# Designing a minibinder against a Stenotrophomonas helix-turn-helix protein

The site on this helix-turn-helix domain-containing protein from Stenotrophomonas posed a problem of mixed chemistry. Arginines and lysines lay among acidic, small polar and nonpolar residues, so a helical binder had to accommodate both charge and shape on one surface.

Target sequence: MPQPKTPATVYGKRLRSARVAKGWTQAQLAERIGMVDSVSGATRVSRYETGTHDPDPATAEALAEALGLPVAYFHATSDVLAEIILVVSQLPASKQRAALERIRELSPKKKEGMTQWD

Starting design, a 66-residue minibinder: SYAERVEELKELLAEEKQLLADAKKELASGKGSKEEREDIAGAIINYINLIDLIIKEIEELEKRMQ

A model of the two together, with the target as the first chain:
């Protein structure tokens, strides 16, 4: 059973960053999602952050809600993508559509310069 | 019982101390990208905090056992 130090996962990295940005300990995050035993809860969060264990979907949703972030944020493979998800997720739907149109102008679909969608 | 809980916590403490030692050794090796080393440093901080939490819980339970 291979249990050396576990490599960081994208999910675990995003979870740790979001928790630290809130100024919360692992125990405090666990408490926020209803884990009543401080040591057990902190241990679970620690294992999620190191990638030793994956949270089940209900737990992942609770973590995202407690941190005020969309679930997709935790799966963004680059820091820039994570920030795009965060910023866009907080826009009303009309501005999300406008943002998408602007992003598509950057698309290499045409390969040369930016063109306006027809 | 309190005594059974203390024994469980001592086992968990030993596991966390091993994780901390492994992380310190990896960081000291100088291997990995800057990002990878920063991730290890963050994990070290969290292992230390969890170890402290476990120690405090053990001490509290031992007080209650008289």
């Amino acid at each position: 059973m291979p249990q050396p130090k576990t490599p960081a996962t994208v999910y675990g990295k995003r979870l740790r960053s979001a928790r630290v940005a809130k100024g919360w300990t692992q125990a405090q995050l666990a408490e926020r999602i209803g884990m009543v035993d401080s040591v057990s809860g902190a241990t679970r969060v620690s294992r999620y952050e190191t990638g030793t264990h994956d949270p089940d979907p209900a737990t992942a949703e609770a973590l995202a809600e407690a941190l005020g972030l969309p679930v997709a944020y935790f799966h963004a493979t680059s820091d820039v993508l994570a920030e795009i998800i965060l910023v866009v997720s907080q826009l009303p739907a009309s501005k999300q559509r406008a943002a998408l149109e602007r992003i598509r102008e950057l698309s290499p679909k045409k390969k040369e310069g930016m063109t306006q969608w027809d | 019982s309190y005594a059974e809980r203390v024994e469980e916590l001592k086992e968990l403490l030993a596991e966390e101390k091993q994780l901390l030692a492994d992380a310190k050794k990896e960081l000291a090796s100088g291997k990995g990208s800057k990002e990878e080393r920063e991730d290890i440093a963050g994990a070290i901080i969290n292992y230390i905090n969890l170890i402290d939490l476990i120690i405090k819980e053990i001490e509290e339970l031992e007080k209650r056992m008289q």

All structures were computed models, and all outcomes were predictions drawn from them rather than measurements. Each variant was built on the incumbent, the best design up to that point, and its substitutions were kept only if it outperformed that design.

## The helical face toward target Val39, Ala42 and Arg47

Once the K63R variant was considered, binding was expected to stay about level with the starting design, which remained the incumbent. Neither lysine nor arginine at this position, near the end of the binder's second helix, made a steady contact with the target.

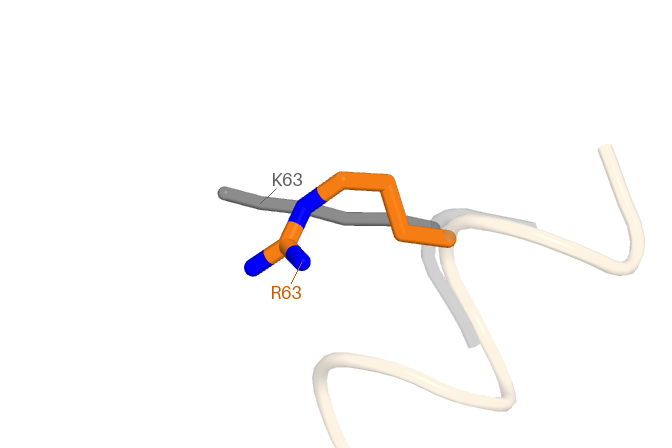
K63R, with the old side chain in gray and the new in orange; target residues, blue in these close-ups, are too distant to appear here. Each close-up shows one of several predicted models, with close polar atoms joined by dashes; the discussion ignores those that don't recur across predictions.

Following A43M + L50K, the binder was predicted to bind far more weakly. In its second helix, Ala43 had grazed target Arg16, and Leu50 had rested against target Ala42 and Thr43. The variant could not be docked reliably, so either the bulk of methionine or a charge in place of the leucine may have been responsible.

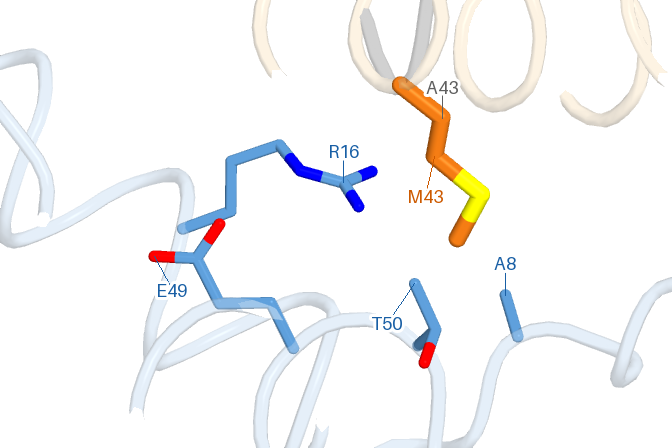
A43M, overlaid on the earlier design's pose, with target Ala8, Arg16, Glu49 and Thr50.

With L12I + D22M in place, modelled binding was weaker than for the incumbent. In the binder's first helix, Leu12 had lightly touched target Val39, Thr43 and Arg47, while Asp22 had no steady partner. The variant's placement was uncertain, and the old contacts offered little explanation.

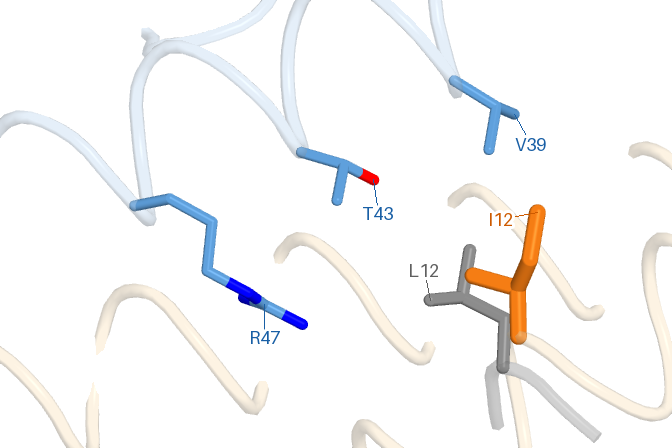
L12I beside target Val39, Thr43 and Arg47.

When E16M was introduced, predicted binding declined sharply. Binder Glu16, in the first helix, had formed a salt bridge with target Arg47, and without it no dependable binding geometry emerged. Methionine has similar reach but no charge, which suggested that the carboxylate helped anchor the binder.

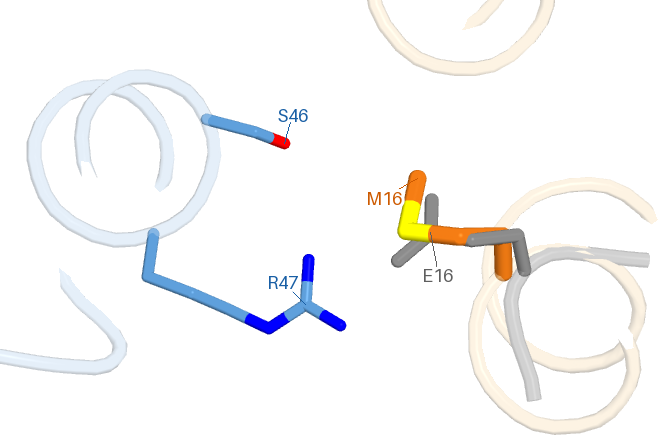
E16M, overlaid on the earlier design's pose, with target Ser46 and Arg47.

In our computational screen, R5A + L9H was predicted to weaken binding. Early in the binder's first helix, Arg5 had paired with target Asp37 and Leu9 had lain against target Val39. Alanine cannot form that ion pair and histidine is more polar than leucine, but the variant's position was too uncertain to show what was lost.

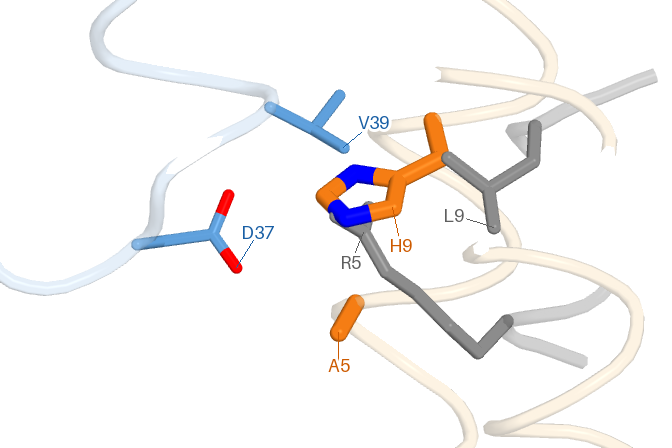
R5A + L9H near target Asp37 and Val39.

## Around target Arg16, Arg19 and Thr50

For N46D, predicted binding improved greatly, and the variant became the incumbent. Binder Asn46, midway along the second helix, had hydrogen-bonded to target Arg19 and Glu49 and leaned on target Gln26. Aspartate kept the Gln26 contact and formed salt bridges with target Arg16 and Arg19, while binder Gly42 gained a backbone hydrogen bond to Arg16. Adding charge at nearly constant size apparently outweighed any repulsion from nearby Glu49.

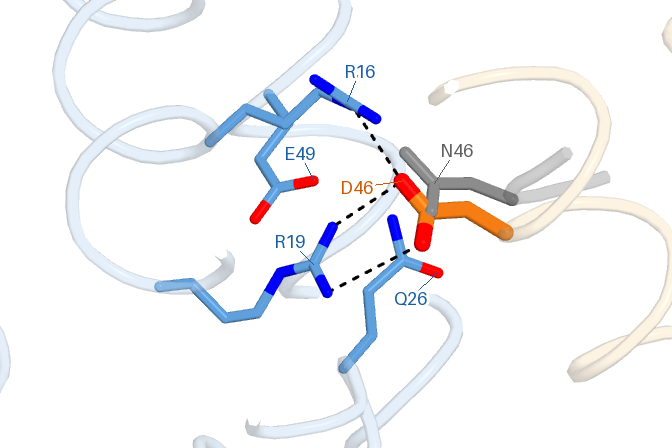
N46D among target Arg16, Arg19, Gln26 and Glu49.

Once the D46S variant was considered, binding was expected to decrease relative to this new incumbent. Serine hydrogen-bonded to target Arg19 but gave up the salt bridges and the Gln26 contact, and binder Gly42 lost its bond to target Arg16. Binder Tyr47 settled against target Thr50, apparently without compensating. As with asparagine, a neutral polar group seemed a poorer match for the arginines.

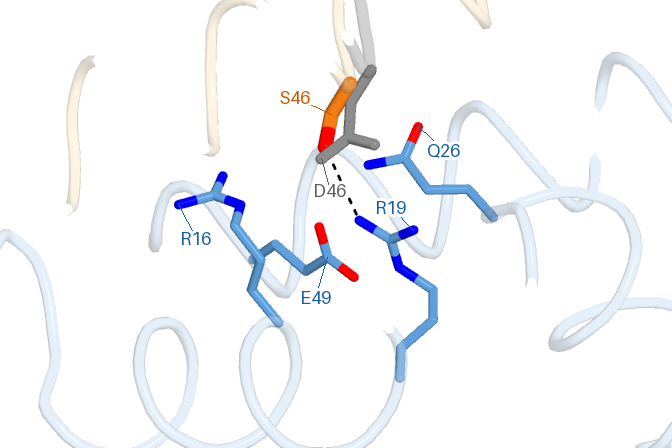
D46S with target Arg16, Arg19, Gln26 and Glu49.

Following L12V + Y47F, the binder was predicted to bind more weakly. Its Tyr47, in the second helix, had brushed target Pro4, Lys5 and Thr50, whereas phenylalanine sat more firmly on Thr50. However, the shorter Val12 no longer reached target Val39, and binder Asp46 lost contact with target Gln26. Those losses may have outweighed the gain.

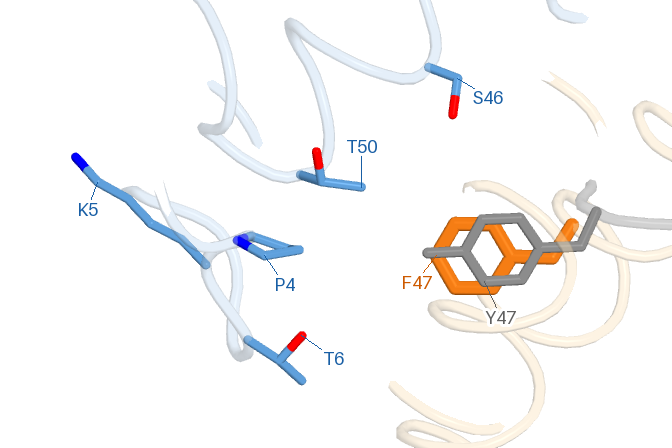
Y47F near target Pro4, Lys5, Thr6, Ser46 and Thr50.

## The binder's acidic residues and their neighbors

With E15P + E16K in place, modelled binding was far weaker than for the incumbent, in which both glutamates paired with target Arg47. The variant had no trustworthy placement. Lysine would bring a like charge toward the arginine, and proline could both remove an ion pair and distort the binder's first helix.

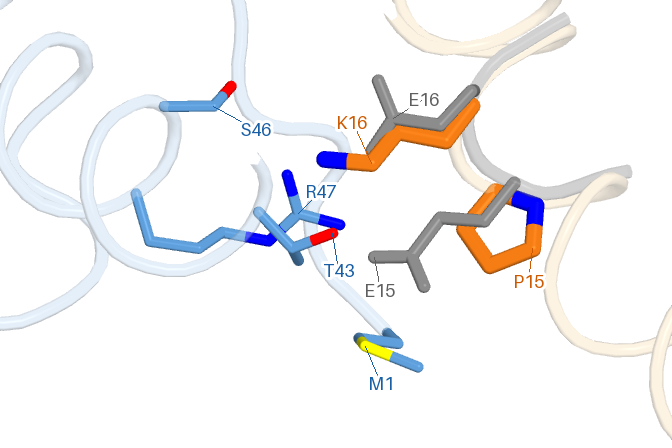
E15P + E16K, overlaid on the earlier design's pose, with target Met1, Thr43, Ser46 and Arg47.

When E35Y was introduced, predicted binding declined. Binder Glu35, at the start of the second helix, had paired with target Lys13 in the starting design but lay near the like-charged target Asp79 in the incumbent. Tyrosine found no steady partner. Removing a repulsion might have been expected to help, so the contacts did not explain this result.

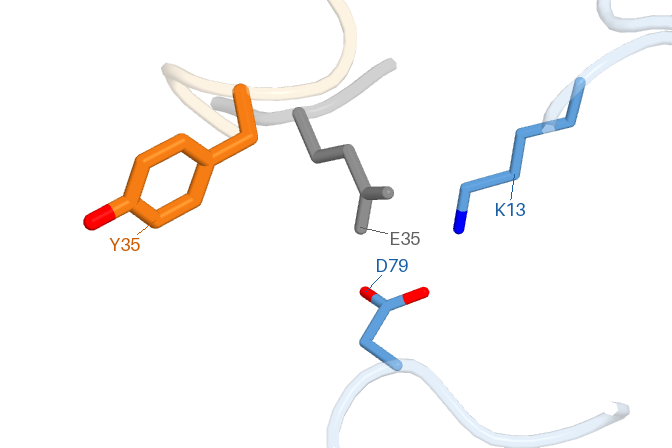
E35Y with target Lys13 and Asp79.

In our screen, E16L + D39A was predicted to weaken binding greatly. Binder Leu16 made no lasting contact, and neighboring Glu15 also lost its salt bridge to target Arg47. In the binder's second helix, Asp39 had skimmed target Thr6 and Arg16, and alanine skimmed only Arg16. The lost ion pairs were the likelier cause, in keeping with E16M.

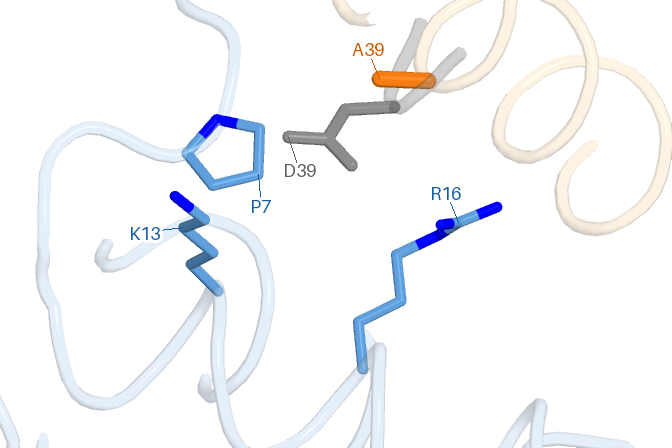
D39A near target Pro7, Lys13 and Arg16.

As for E16A + A43T, predicted binding suffered badly. Binder Ala16 could not replace the salt bridge to target Arg47, while Thr43 on the binder only grazed target Arg16, as alanine had. This again pointed to Glu16 and left the threonine's own effect unknown.

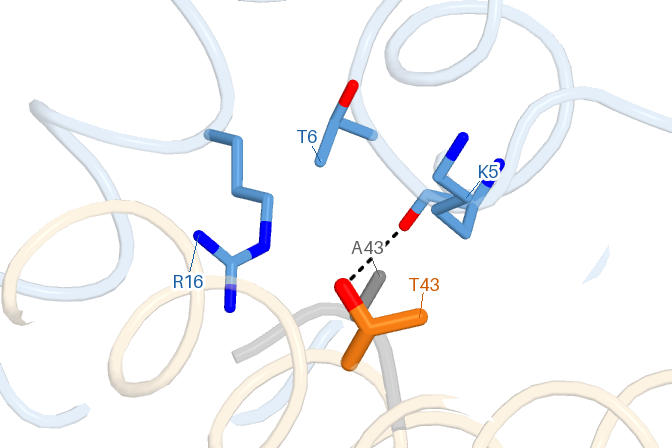
A43T near target Lys5, Thr6 and Arg16.

## Side-chain packing along the binder's helices

Once the L12N + L53S variant was considered, binding was expected to fall far below the incumbent's. Binder Asn12 exchanged leucine's light contacts for a closer fit against target Thr43 and a backbone hydrogen bond with target Arg47, and binder Glu16 gained a bond to target Ser46. But serine, replacing Leu53 in the second helix, hardly reached target Val39. The new polar contacts seemingly could not offset lost hydrophobic cover, there or between the binder's helices.

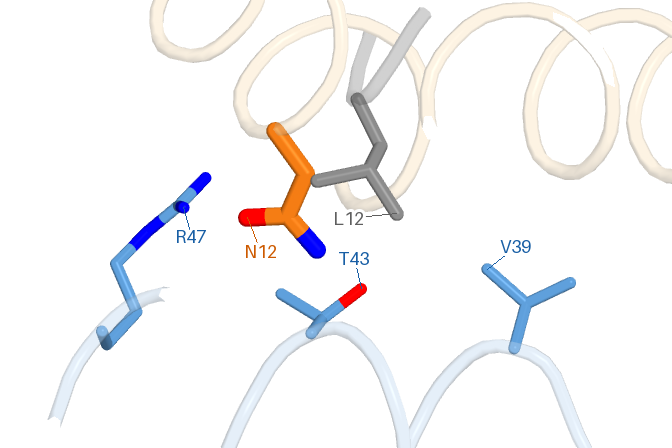
L12N beside target Val39, Thr43 and Arg47.

Following E15N + L50F, the binder was predicted to bind far more weakly. Its Phe50 reached target Val39 as well as leucine's partner, target Ala42, but the binder shifted position. Binder Asn15 had no steady partner, and Glu16 also lost its salt bridge to target Arg47. Either the larger ring or the missing charge could have unsettled the arrangement.

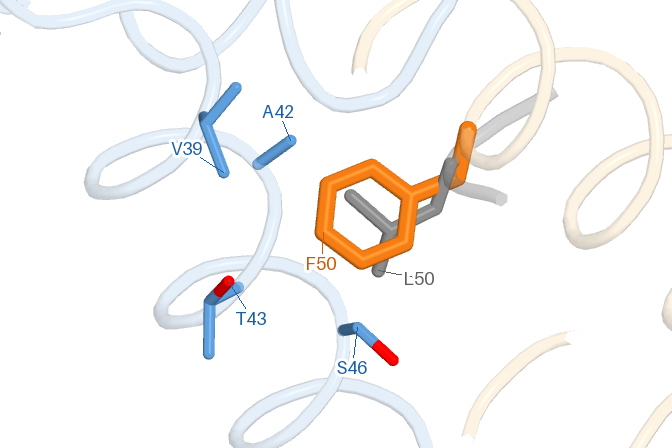
L50F with target Val39, Ala42, Thr43 and Ser46.

With A43V + K63R in place, modelled binding was stronger, and this variant became the incumbent. Binder Val43 pressed against target Arg16, which alanine had only grazed, plausibly filling a small gap. Binder Arg63 still made no steady contact, and K63R alone had been neutral in the starting design, so valine was the probable source of the gain.

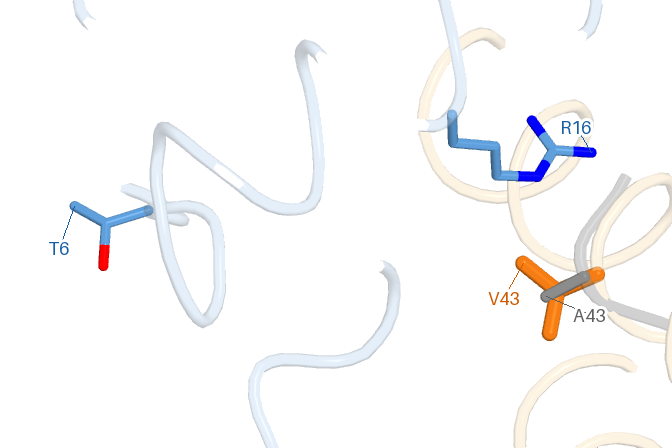
A43V near target Thr6 and Arg16.

When E36Q + Y47H was introduced, predicted binding declined. Binder position 36 had no steady partner before or after, and His47, like tyrosine, only brushed target Ser46 and Thr50. Binder Arg5 and Glu16 gained hydrogen bonds to target Ser40 and Ser46, respectively, while binder Leu53 lost contact with target Ser38. These small changes gave no clear reason for the decline.

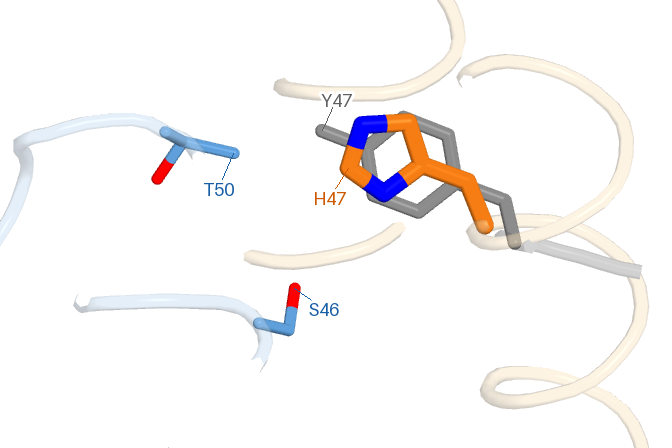
Y47H with target Ser46 and Thr50.

In our screen, L53E + E57K was predicted to weaken binding greatly. Binder Leu53 had nestled against target Ser38 and Val39, whereas glutamate made only glancing contact with them and with target Ala27. Binder Lys57 kept the Val39 contact and removed a like-charge approach to target Asp37, but binder Gly42 lost its backbone bond to target Arg16. As with L53S, a polar replacement for the leucine was the likely liability.

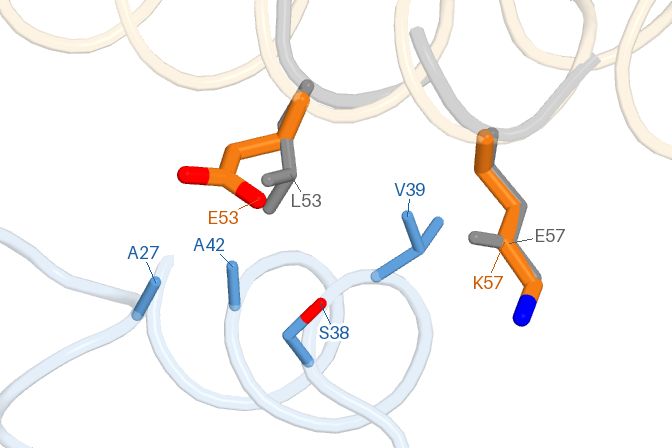
L53E + E57K near target Ala27, Ser38, Val39 and Ala42.

For E7A + D39F, predicted binding improved, and both substitutions were kept. Binder Asp39 had scarcely reached target Arg16, but phenylalanine lay against target Ala8, Lys13 and Arg16, whose nonpolar portions can suit an aromatic ring. Binder Val43 gained contact with target Thr50, while Leu53 lost target Ser38. Binder position 7, in the first helix, had no steady partner either way. The ring offered the more direct explanation, although neither substitution was tested alone.

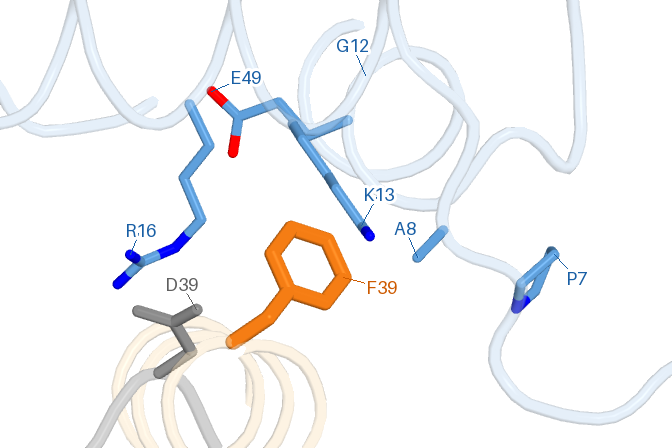
D39F among target Pro7, Ala8, Gly12, Lys13, Arg16 and Glu49.

## What the predictions favored at this site

The best design carried E7A + D39F + A43V + N46D + K63R. Its interface was modelled with confidence, and its predicted binding far exceeded that of the starting design.

Final sequence: SYAERVAELKELLAEEKQLLADAKKELASGKGSKEEREFIAGVIIDYINLIDLIIKEIEELERRMQ

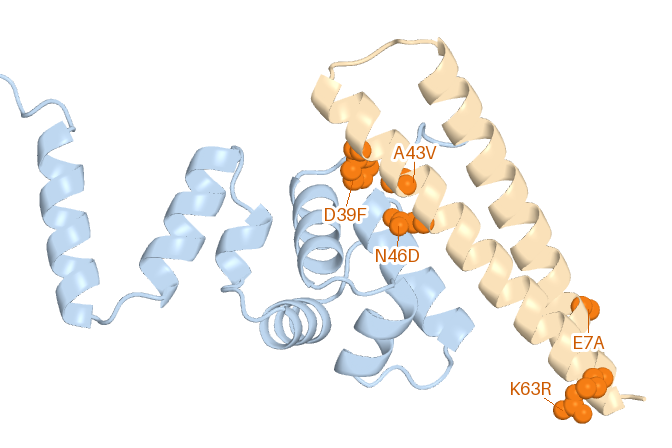
The final complex, with the target in pale blue, the binder in pale orange and side chains that differ from the start as orange spheres.

The predictions favored carboxylates facing the target's arginines: binder Asp46 at Arg16 and Arg19, and binder Glu16, supported by Glu15, at Arg47. Single substitutions backed positions 46 and 16 most directly.

Evidence for the nonpolar contacts came from paired substitutions and was less certain. It favored a compact valine at binder position 43, an aromatic ring at 39 against target Ala8, Lys13 and Arg16, and leucines at 9, 50 and 53 over target Val39 and Ala42. Binder Arg5 remained a suitable partner for target Asp37.

The models argued against removing the charge at binder positions 16 or 46, placing proline at 15, or putting polar side chains in place of those leucines. Neither an added contact nor a relieved repulsion was enough in itself, particularly when the arginine salt bridges or the cover over target Val39 were given up.